Mutating a minibinder against a coral LRP5-like protein

The starting design was a 76-residue minibinder modelled against low-density lipoprotein receptor-related protein 5-like isoform X1 from Orbicella faveolata.

Target sequence: MFYKTSSEKFLIFAEADTGEIYKVPLEVPETPCYPLGITANISRPVAVDYDPVEGKIYWTDVTLELLARAFPNGSLVEVIAYGNVTTPGGLAVDYVGRNIYWTDEGASRIEVARLDGSSRTSLITSSVVEPRAILLDIGER

Starting binder sequence: MSRATIRIDPDSPLPAPFFSPKISKKLLKKIKKAARELEELNEDLDYAIASFFVDKKGRRYIDVTNGGYSVRVYID

Predicted starting complex, target first:
């Protein structure tokens, strides 16, 4: 059954020094690369990930000390974690289990929450020194 | 059933303060090439993420990831 209207593949990245997040198509040799229209709760985005189920972009901001999400067009910006966030350097969205994980280097913590920020808890606190990168390996069977 | 596995690299280089003021056209071309290579490995996802890092030797690099797959692109 083939009813897809579009299958465009894209790349997402944050440009921390400009305060911008980009979503660029892979197929088009596009010379100008336009940032997304995200203007709230963004200053120095470092880590970014995507939930393909709801079509939302998630990011960490090391200046504002928060995690937030929004649609790519900049609508519905939501802060999902604020308070006890110090240096959120890495993040991963579990789009199957509907959880978000992030590293907080300044607080020596790894945290987990639901995608809306609820049920936030520390996953690893005492044996991790300056956690920086987190990678989520989502397997299917 | 689908499962998610978290991998944490405690020896991973500090991702901050590696910040790019603007991504050059040449660099973007390299990142897109890496993302297309990942496309061939993971047909379930329509997107890739590029993340910016500095390794233990001070070399700047970008990890391009797609699900559990990644390709590293050194900038220097």
């Amino acid at each position: 059954m083939f009813y897809k209207t579009s299958s465009e593949k894209f790349l997402i990245f944050a440009e921390a020094d400009t305060g911008e997040i980009y979503k660029v198509p892979l197929e088009v040799p596009e010379t100008p690369c336009y940032p997304l229209g995200i203007t709230a709760n963004i200053s120095r985005p470092v880590a970014v990930d995507y939930d393909p189920v709801e079509g939302k972009i998630y990011w960490t901001d090391v200046t504002l000390e928060l995690l937030a999400r929004a649609f790519p067009n900049g609508s519905l910006v939501e802060v999902i974690a604020y308070g006890n966030v110090t240096t959120p350097g890495g993040l991963a969205v579990d789009y199957v289990g509907r959880n978000i994980y992030w590293t907080d280097e300044g607080a020596s913590r790894i945290e987990v929450a639901r995608l809306d920020g609820s049920s936030r808890t520390s996953l690893i606190t005492s044996s991790v020194v300056e956690p920086r990168a987190i990678l989520l390996d989502i397997g299917e069977r | 059933m689908s499962r998610a596995t978290i991998r944490i690299d405690p020896d991973s280089p500090l991702p901050a303060p590696f910040f790019s003021p603007k991504i050059s056209k040449k660099l973007l071309k390299k990142i897109k090439k890496a993302a297309r290579e990942l496309e061939e490995l993971n047909e379930d996802l329509d997107y890739a993420i590029a993340s910016f890092f500095v390794d233990k030797k001070g070399r700047r690099y970008i990890d391009v990831t797609n699900g559990g797959y990644s390709v590293r692109v050194y900038i220097d």

The binder's first strand paired with the target's backbone at Phe10 and Ile12, its first helix lay against the target's Leu11, Phe13 and Leu26, and its long N-terminal loop reached the target's Ile134 to Asp137. Nothing here was made or tested, so structures and binding effects are all predictions. Each round mutated the best design so far, called the parent.

With K32A in round 1, predicted binding came out stronger than for the start. Lys32, in the binder's first helix, had packed on the target's Val24 and Leu26 and hydrogen-bonded to the backbone of Pro25 and Val28. Alanine only grazed Leu26 and Pro29. Those losses do not explain a gain, though the binder also shifted and made new loop contacts. This design became the parent.

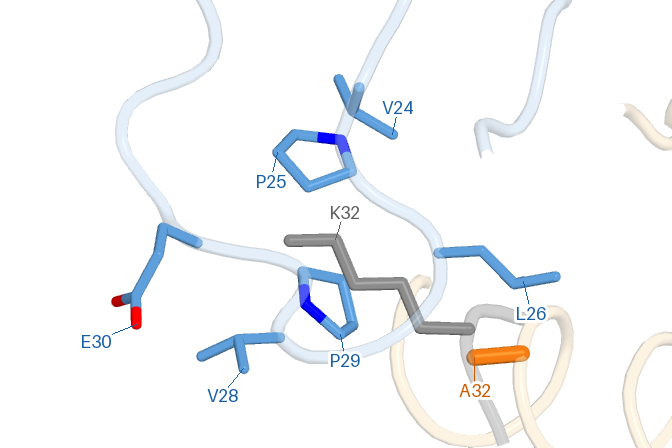
K32A near the target's Val24, Leu26 and Pro29, with the old side chain gray, the new one orange and target residues blue. Each close-up shows one of several predicted models, with close polar atoms joined by dashes; the description keeps to bonds found in a majority of the models.

Round 2, L14K+A50M+S70L, weakened predicted affinity. The binder's Met50 added packing on the target's Leu11 and Phe13, and Leu70 on Leu135. However, loop residue Leu14 had rested on the target's Gly89, Arg132 and Ala133, and lysine gave that up, perhaps outweighing the additions.

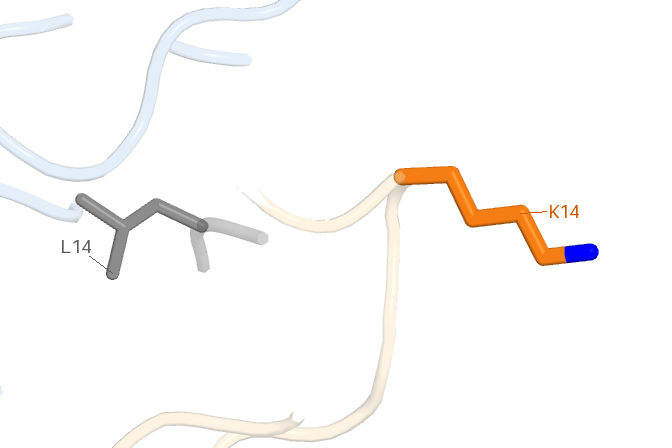
L14K, with the old binder laid onto the new pose and no target residue close enough to draw.

For predicted binding, P21Y in round 3 was very harmful. Both residues barely reached the target's Glu15, but other parts of the binder's loop lost their hold on the target's Val62, Glu105 and Arg132. Proline restricts the backbone, so it may have kept the loop in shape.

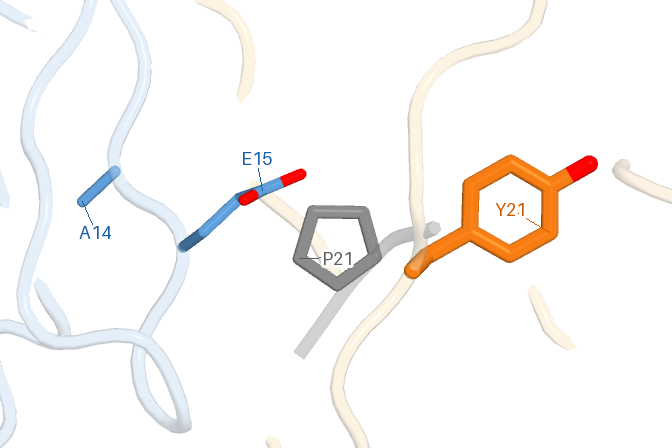
P21Y beside the target's Ala14 and Glu15.

As a result of S2V+L14Y+Y47K in round 4, predicted affinity fell sharply. The model could not place this variant reliably, leaving its contacts unknown. The parent's Tyr47, on the first strand, had packed against the target's Phe10, Tyr50 and Pro52. Losing that ring was one plausible cause, as was disturbing Leu14.

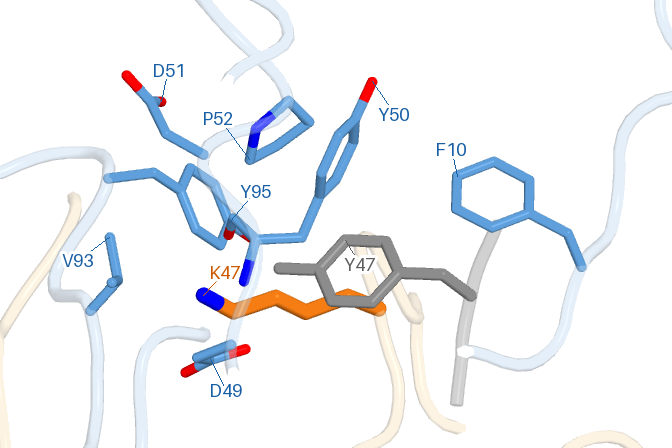
Y47K near the target's Phe10, Tyr50 and Pro52, with the variant laid onto the parent's pose.

With T5E in round 5, computed binding about equalled the parent's. Like threonine, this loop glutamate kept a backbone hydrogen bond to the target's Asp137. It also brought like charges together, and the binder's Arg7 lost its salt bridge to that aspartate, apparently at little cost.

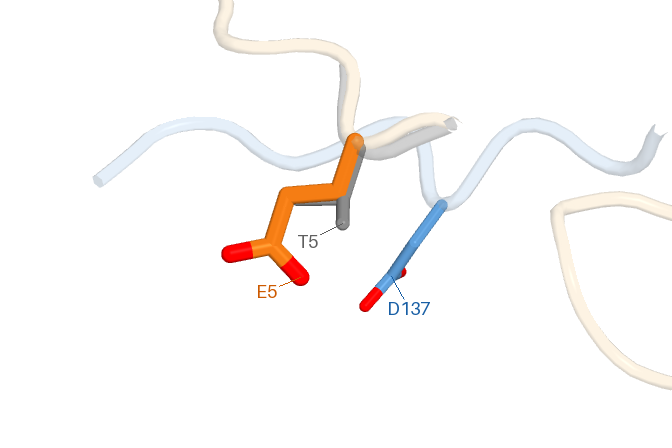
T5E next to the target's Asp137.

Round 6, T5E+S12T+G68A, left predicted affinity about where it was. The pose moved, and these three binder loop positions lost their hydrogen bonds to the target's Asp137, Arg132 and Leu136, respectively. Either those bonds mattered little, or a new salt bridge from the binder's Asp46 to the target's Lys4 compensated.

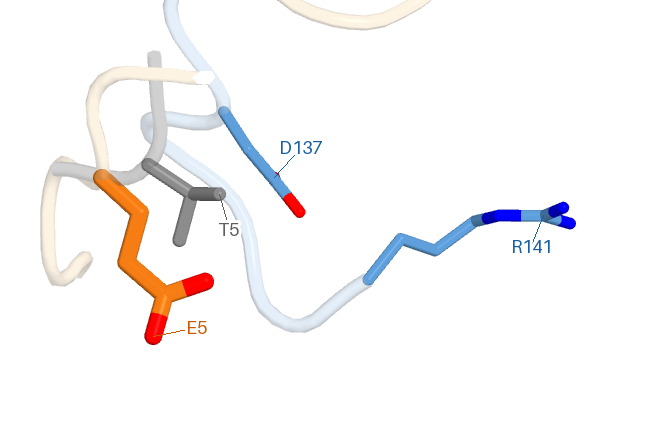
T5E near the target's Asp137 and Arg141.

In round 7, T5E+I8P+S51N was beneficial for predicted binding. The binder's Ser51 had made no stable contact, whereas Asn51 packed on the target's Ala47 and hydrogen-bonded to the backbone of Val48, extending the first strand's grip. Meanwhile the pose shifted, Glu5 left the target's Asp137, and Pro8 abandoned isoleucine's packing on Ile110 and Val128. Asparagine's amide offered an appealing explanation, but it was never tested alone. All three mutations joined K32A in the new parent.

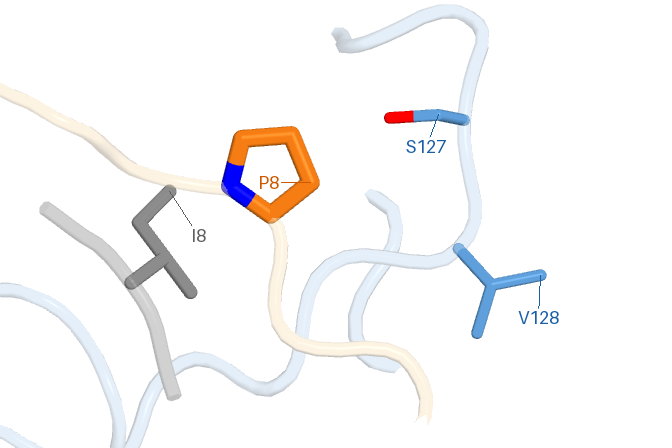
I8P near the target's Ser127 and Val128, with the old binder laid onto the new pose.

After A4F+D9G+E39V in round 8, predicted affinity held. The binder's Phe4 found packing on the target's Tyr101 and Ile134 that alanine had lacked, and position 9 stayed unengaged. In the helix, Val39 still leaned on the target's Lys9 but lost both glutamate's salt bridge to it and the like-charge encounter with Glu27. These effects may have cancelled, and the parent stayed.

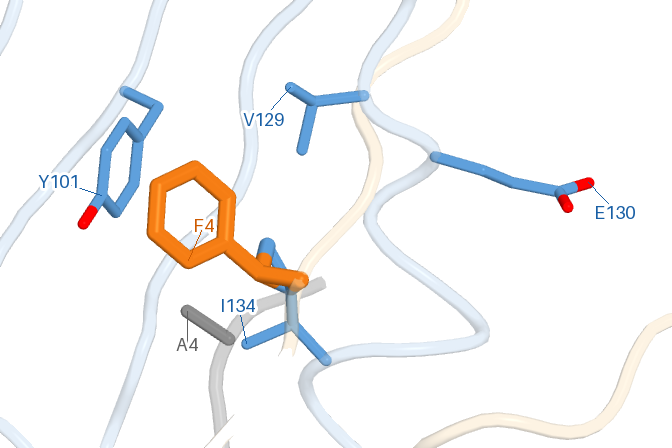
A4F near the target's Tyr101 and Ile134, with the old binder laid onto the new pose.

With D9G alone in round 9, modelled binding came out level with the parent's. The binder's Asp9 had no lasting contact, and glycine merely brushed the target's Glu130 in a shifted pose, suggesting that this side chain contributed little.

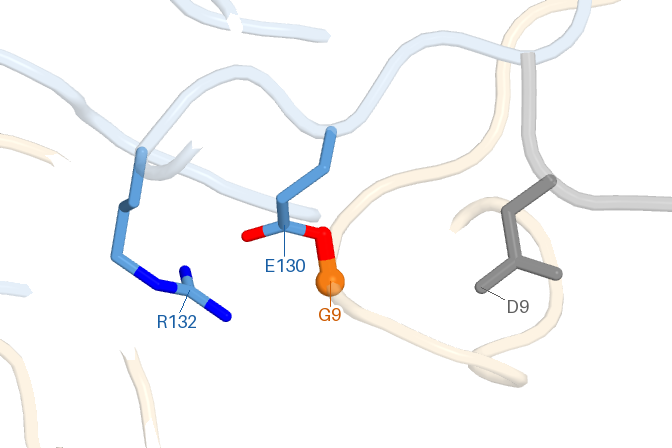
D9G near the target's Glu130 and Arg132, with the old binder laid onto the new pose.

Round 10, P13Y+A32L+Y47K, greatly weakened predicted affinity. The binder's Tyr13 hardly touched the target, while Leu32 added packing on the target's Leu11 and Val24. Lys47 still reached the target's Phe10 and Tyr50 and picked up Ile12, but lost Pro52. A flexible, charged chain was probably a poor substitute for a ring in this largely nonpolar patch, although the other mutations could have contributed.

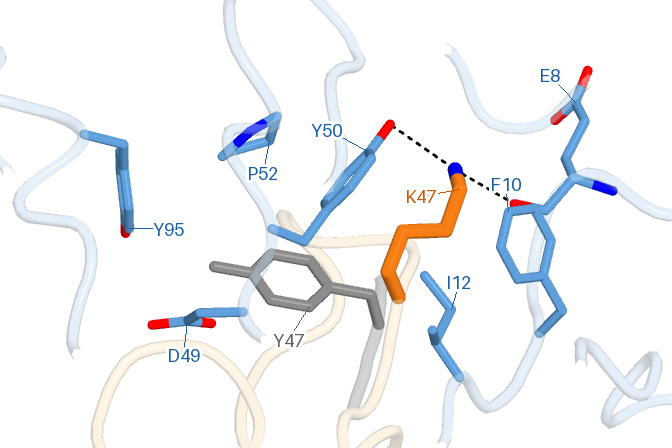
Y47K among the target's Phe10, Ile12, Tyr50 and Pro52.

For computed binding, L14E+Y47H+Y61H in round 11 was severely harmful. The binder's positions 14 and 61 had little or no contact before or after, and His47 kept tyrosine's packing partners, so the contacts did not explain the drop. The smaller, more polar ring may have suited the patch less well.

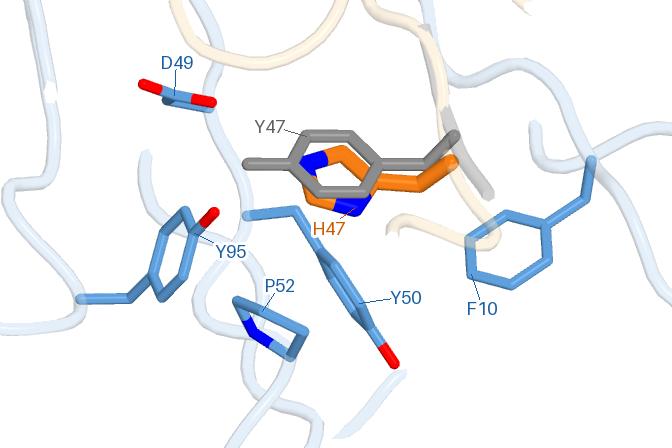
Y47H against the target's Phe10, Tyr50 and Pro52.

As a result of R3H+S20Y+R36K in round 12, predicted affinity decreased. The binder's positions 3 and 36 were scarcely involved either way. Its loop residue Ser20, though, had hydrogen-bonded to the backbone of the target's Ala16 and Asp17. Bulky tyrosine lost those bonds and packed on Ala16 and Arg44, suggesting that a small hydroxyl-bearing side chain fitted better.

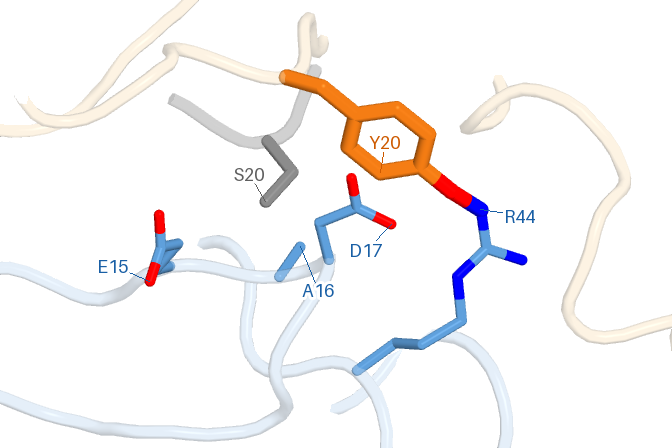
S20Y beside the target's Ala16, Asp17 and Arg44.

With E39R+F53K+G68L in round 13, predicted binding was weaker than the parent's. The binder's Lys53 and Leu68, like their predecessors, made little or no contact. Arg39 replaced the salt bridge to the target's Lys9 with a pairing of positive charges. Since valine had been tolerated here, repulsion seemed a likelier culprit than the missing bridge.

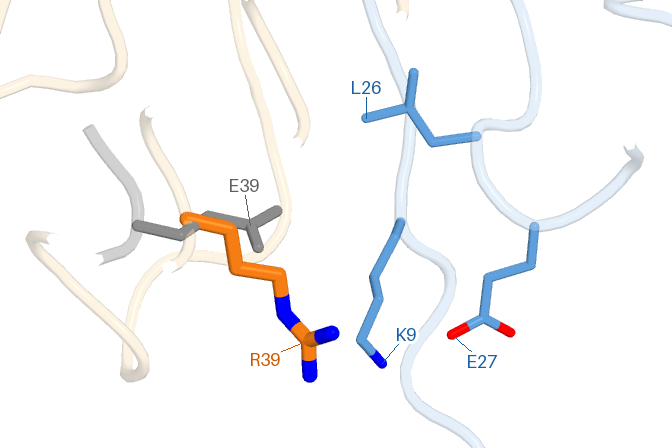
E39R near the target's Lys9, Leu26 and Glu27.

Round 14, R3Y+A48I+I49N, lowered predicted affinity. The binder's position 3 remained out of contact, and Ile48 kept alanine's strand pairing while adding packing on the target's Leu11 and Leu26. Asn49 traded isoleucine's packing on the target's Ile12, Val48 and Asp49 for a hydrogen bond to Asp49, probably a poor exchange on a mostly hydrophobic surface.

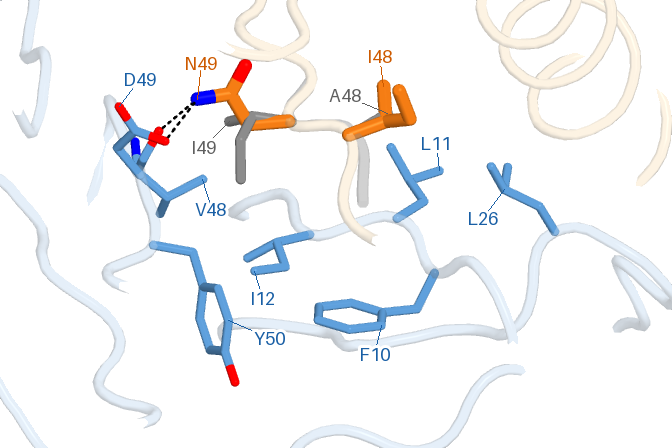
I49N and A48I near the target's Leu11, Ile12, Val48 and Asp49.

In round 15, P13Y+A16G+F53M was detrimental to predicted binding. None of the original residues had steadily touched the target. The binder's Met53 now packed on the target's Arg132 and Ala133, while Tyr13 and Gly16 only skimmed the surface. Its Pro21 and Ile23 slipped off the target's Glu15, perhaps because removing a proline and adding a glycine loosened the loop.

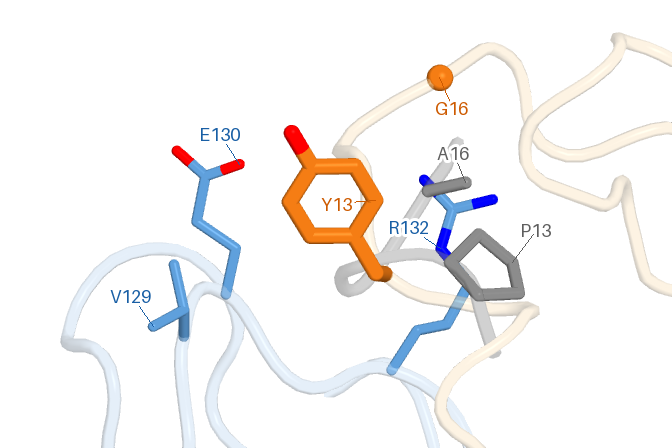
P13Y and A16G near the target's Val129, Glu130 and Arg132.

With A4F alone in round 16, predicted affinity held. Where alanine had been unengaged, the binder's Phe4 packed on the target's Tyr82, a different partner from those in round 8. This end of the loop seemed to have no fixed resting place.

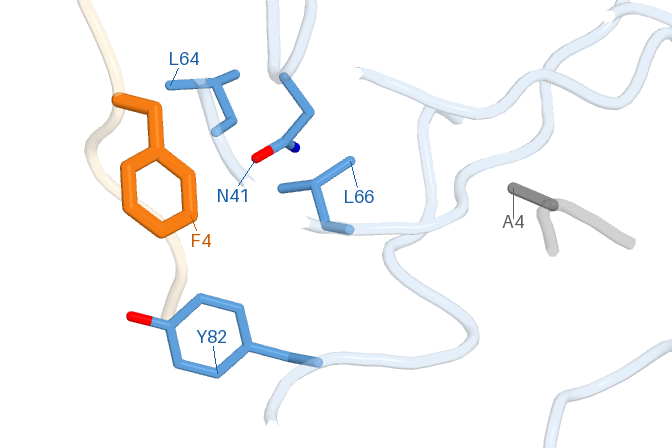
A4F near the target's Leu64, Leu66 and Tyr82, with the old binder laid onto the new pose.

The best design was therefore the one from round 7, carrying T5E+I8P+K32A+S51N. It was predicted to bind better than the start, with a confidently modelled interface.

Final binder sequence: MSRAEIRPDPDSPLPAPFFSPKISKKLLKKIAKAARELEELNEDLDYAIANFFVDKKGRRYIDVTNGGYSVRVYID

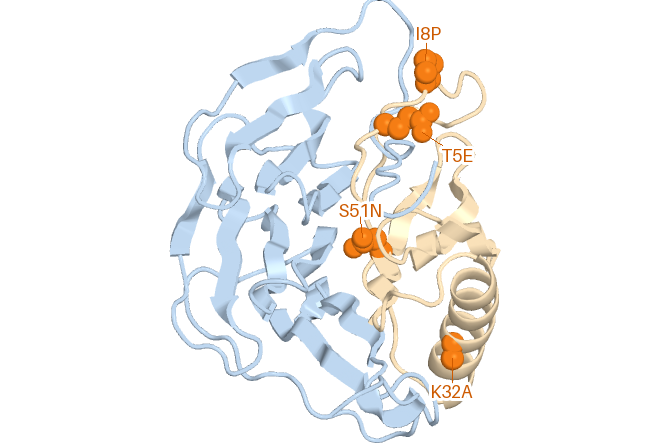
The final complex, with the target pale blue, the binder pale orange and the mutated side chains as orange spheres.

The predictions favored a binder strand, residues 46 to 52, paired with the target's Phe10 and Ile12. Along it, they pointed to tyrosine at 47 for the Phe10, Tyr50 and Pro52 patch, a hydrophobic side chain at 49, and asparagine at 51 to reach the backbone of Val48. In the binder's helix, nonpolar Leu28, Ile31 and Ala35 covered the target's Phe13, Leu11 and Leu26, alanine beat lysine at 32, and glutamate or valine suited 39. In its loop, Phe18 and Ile23 supplied packing, and the predictions preferred serine at 20 and proline at 21.

They argued against lysine or histidine at binder position 47, a polar residue at 49, bulk at 20 or 21, and positive charge facing the target's Lys9, while extra packing at the N-terminus brought no benefit. Of these preferences, only those at 21 and 32 and the indifference at the N-terminus rested on single mutations; the others were inferred from combinations.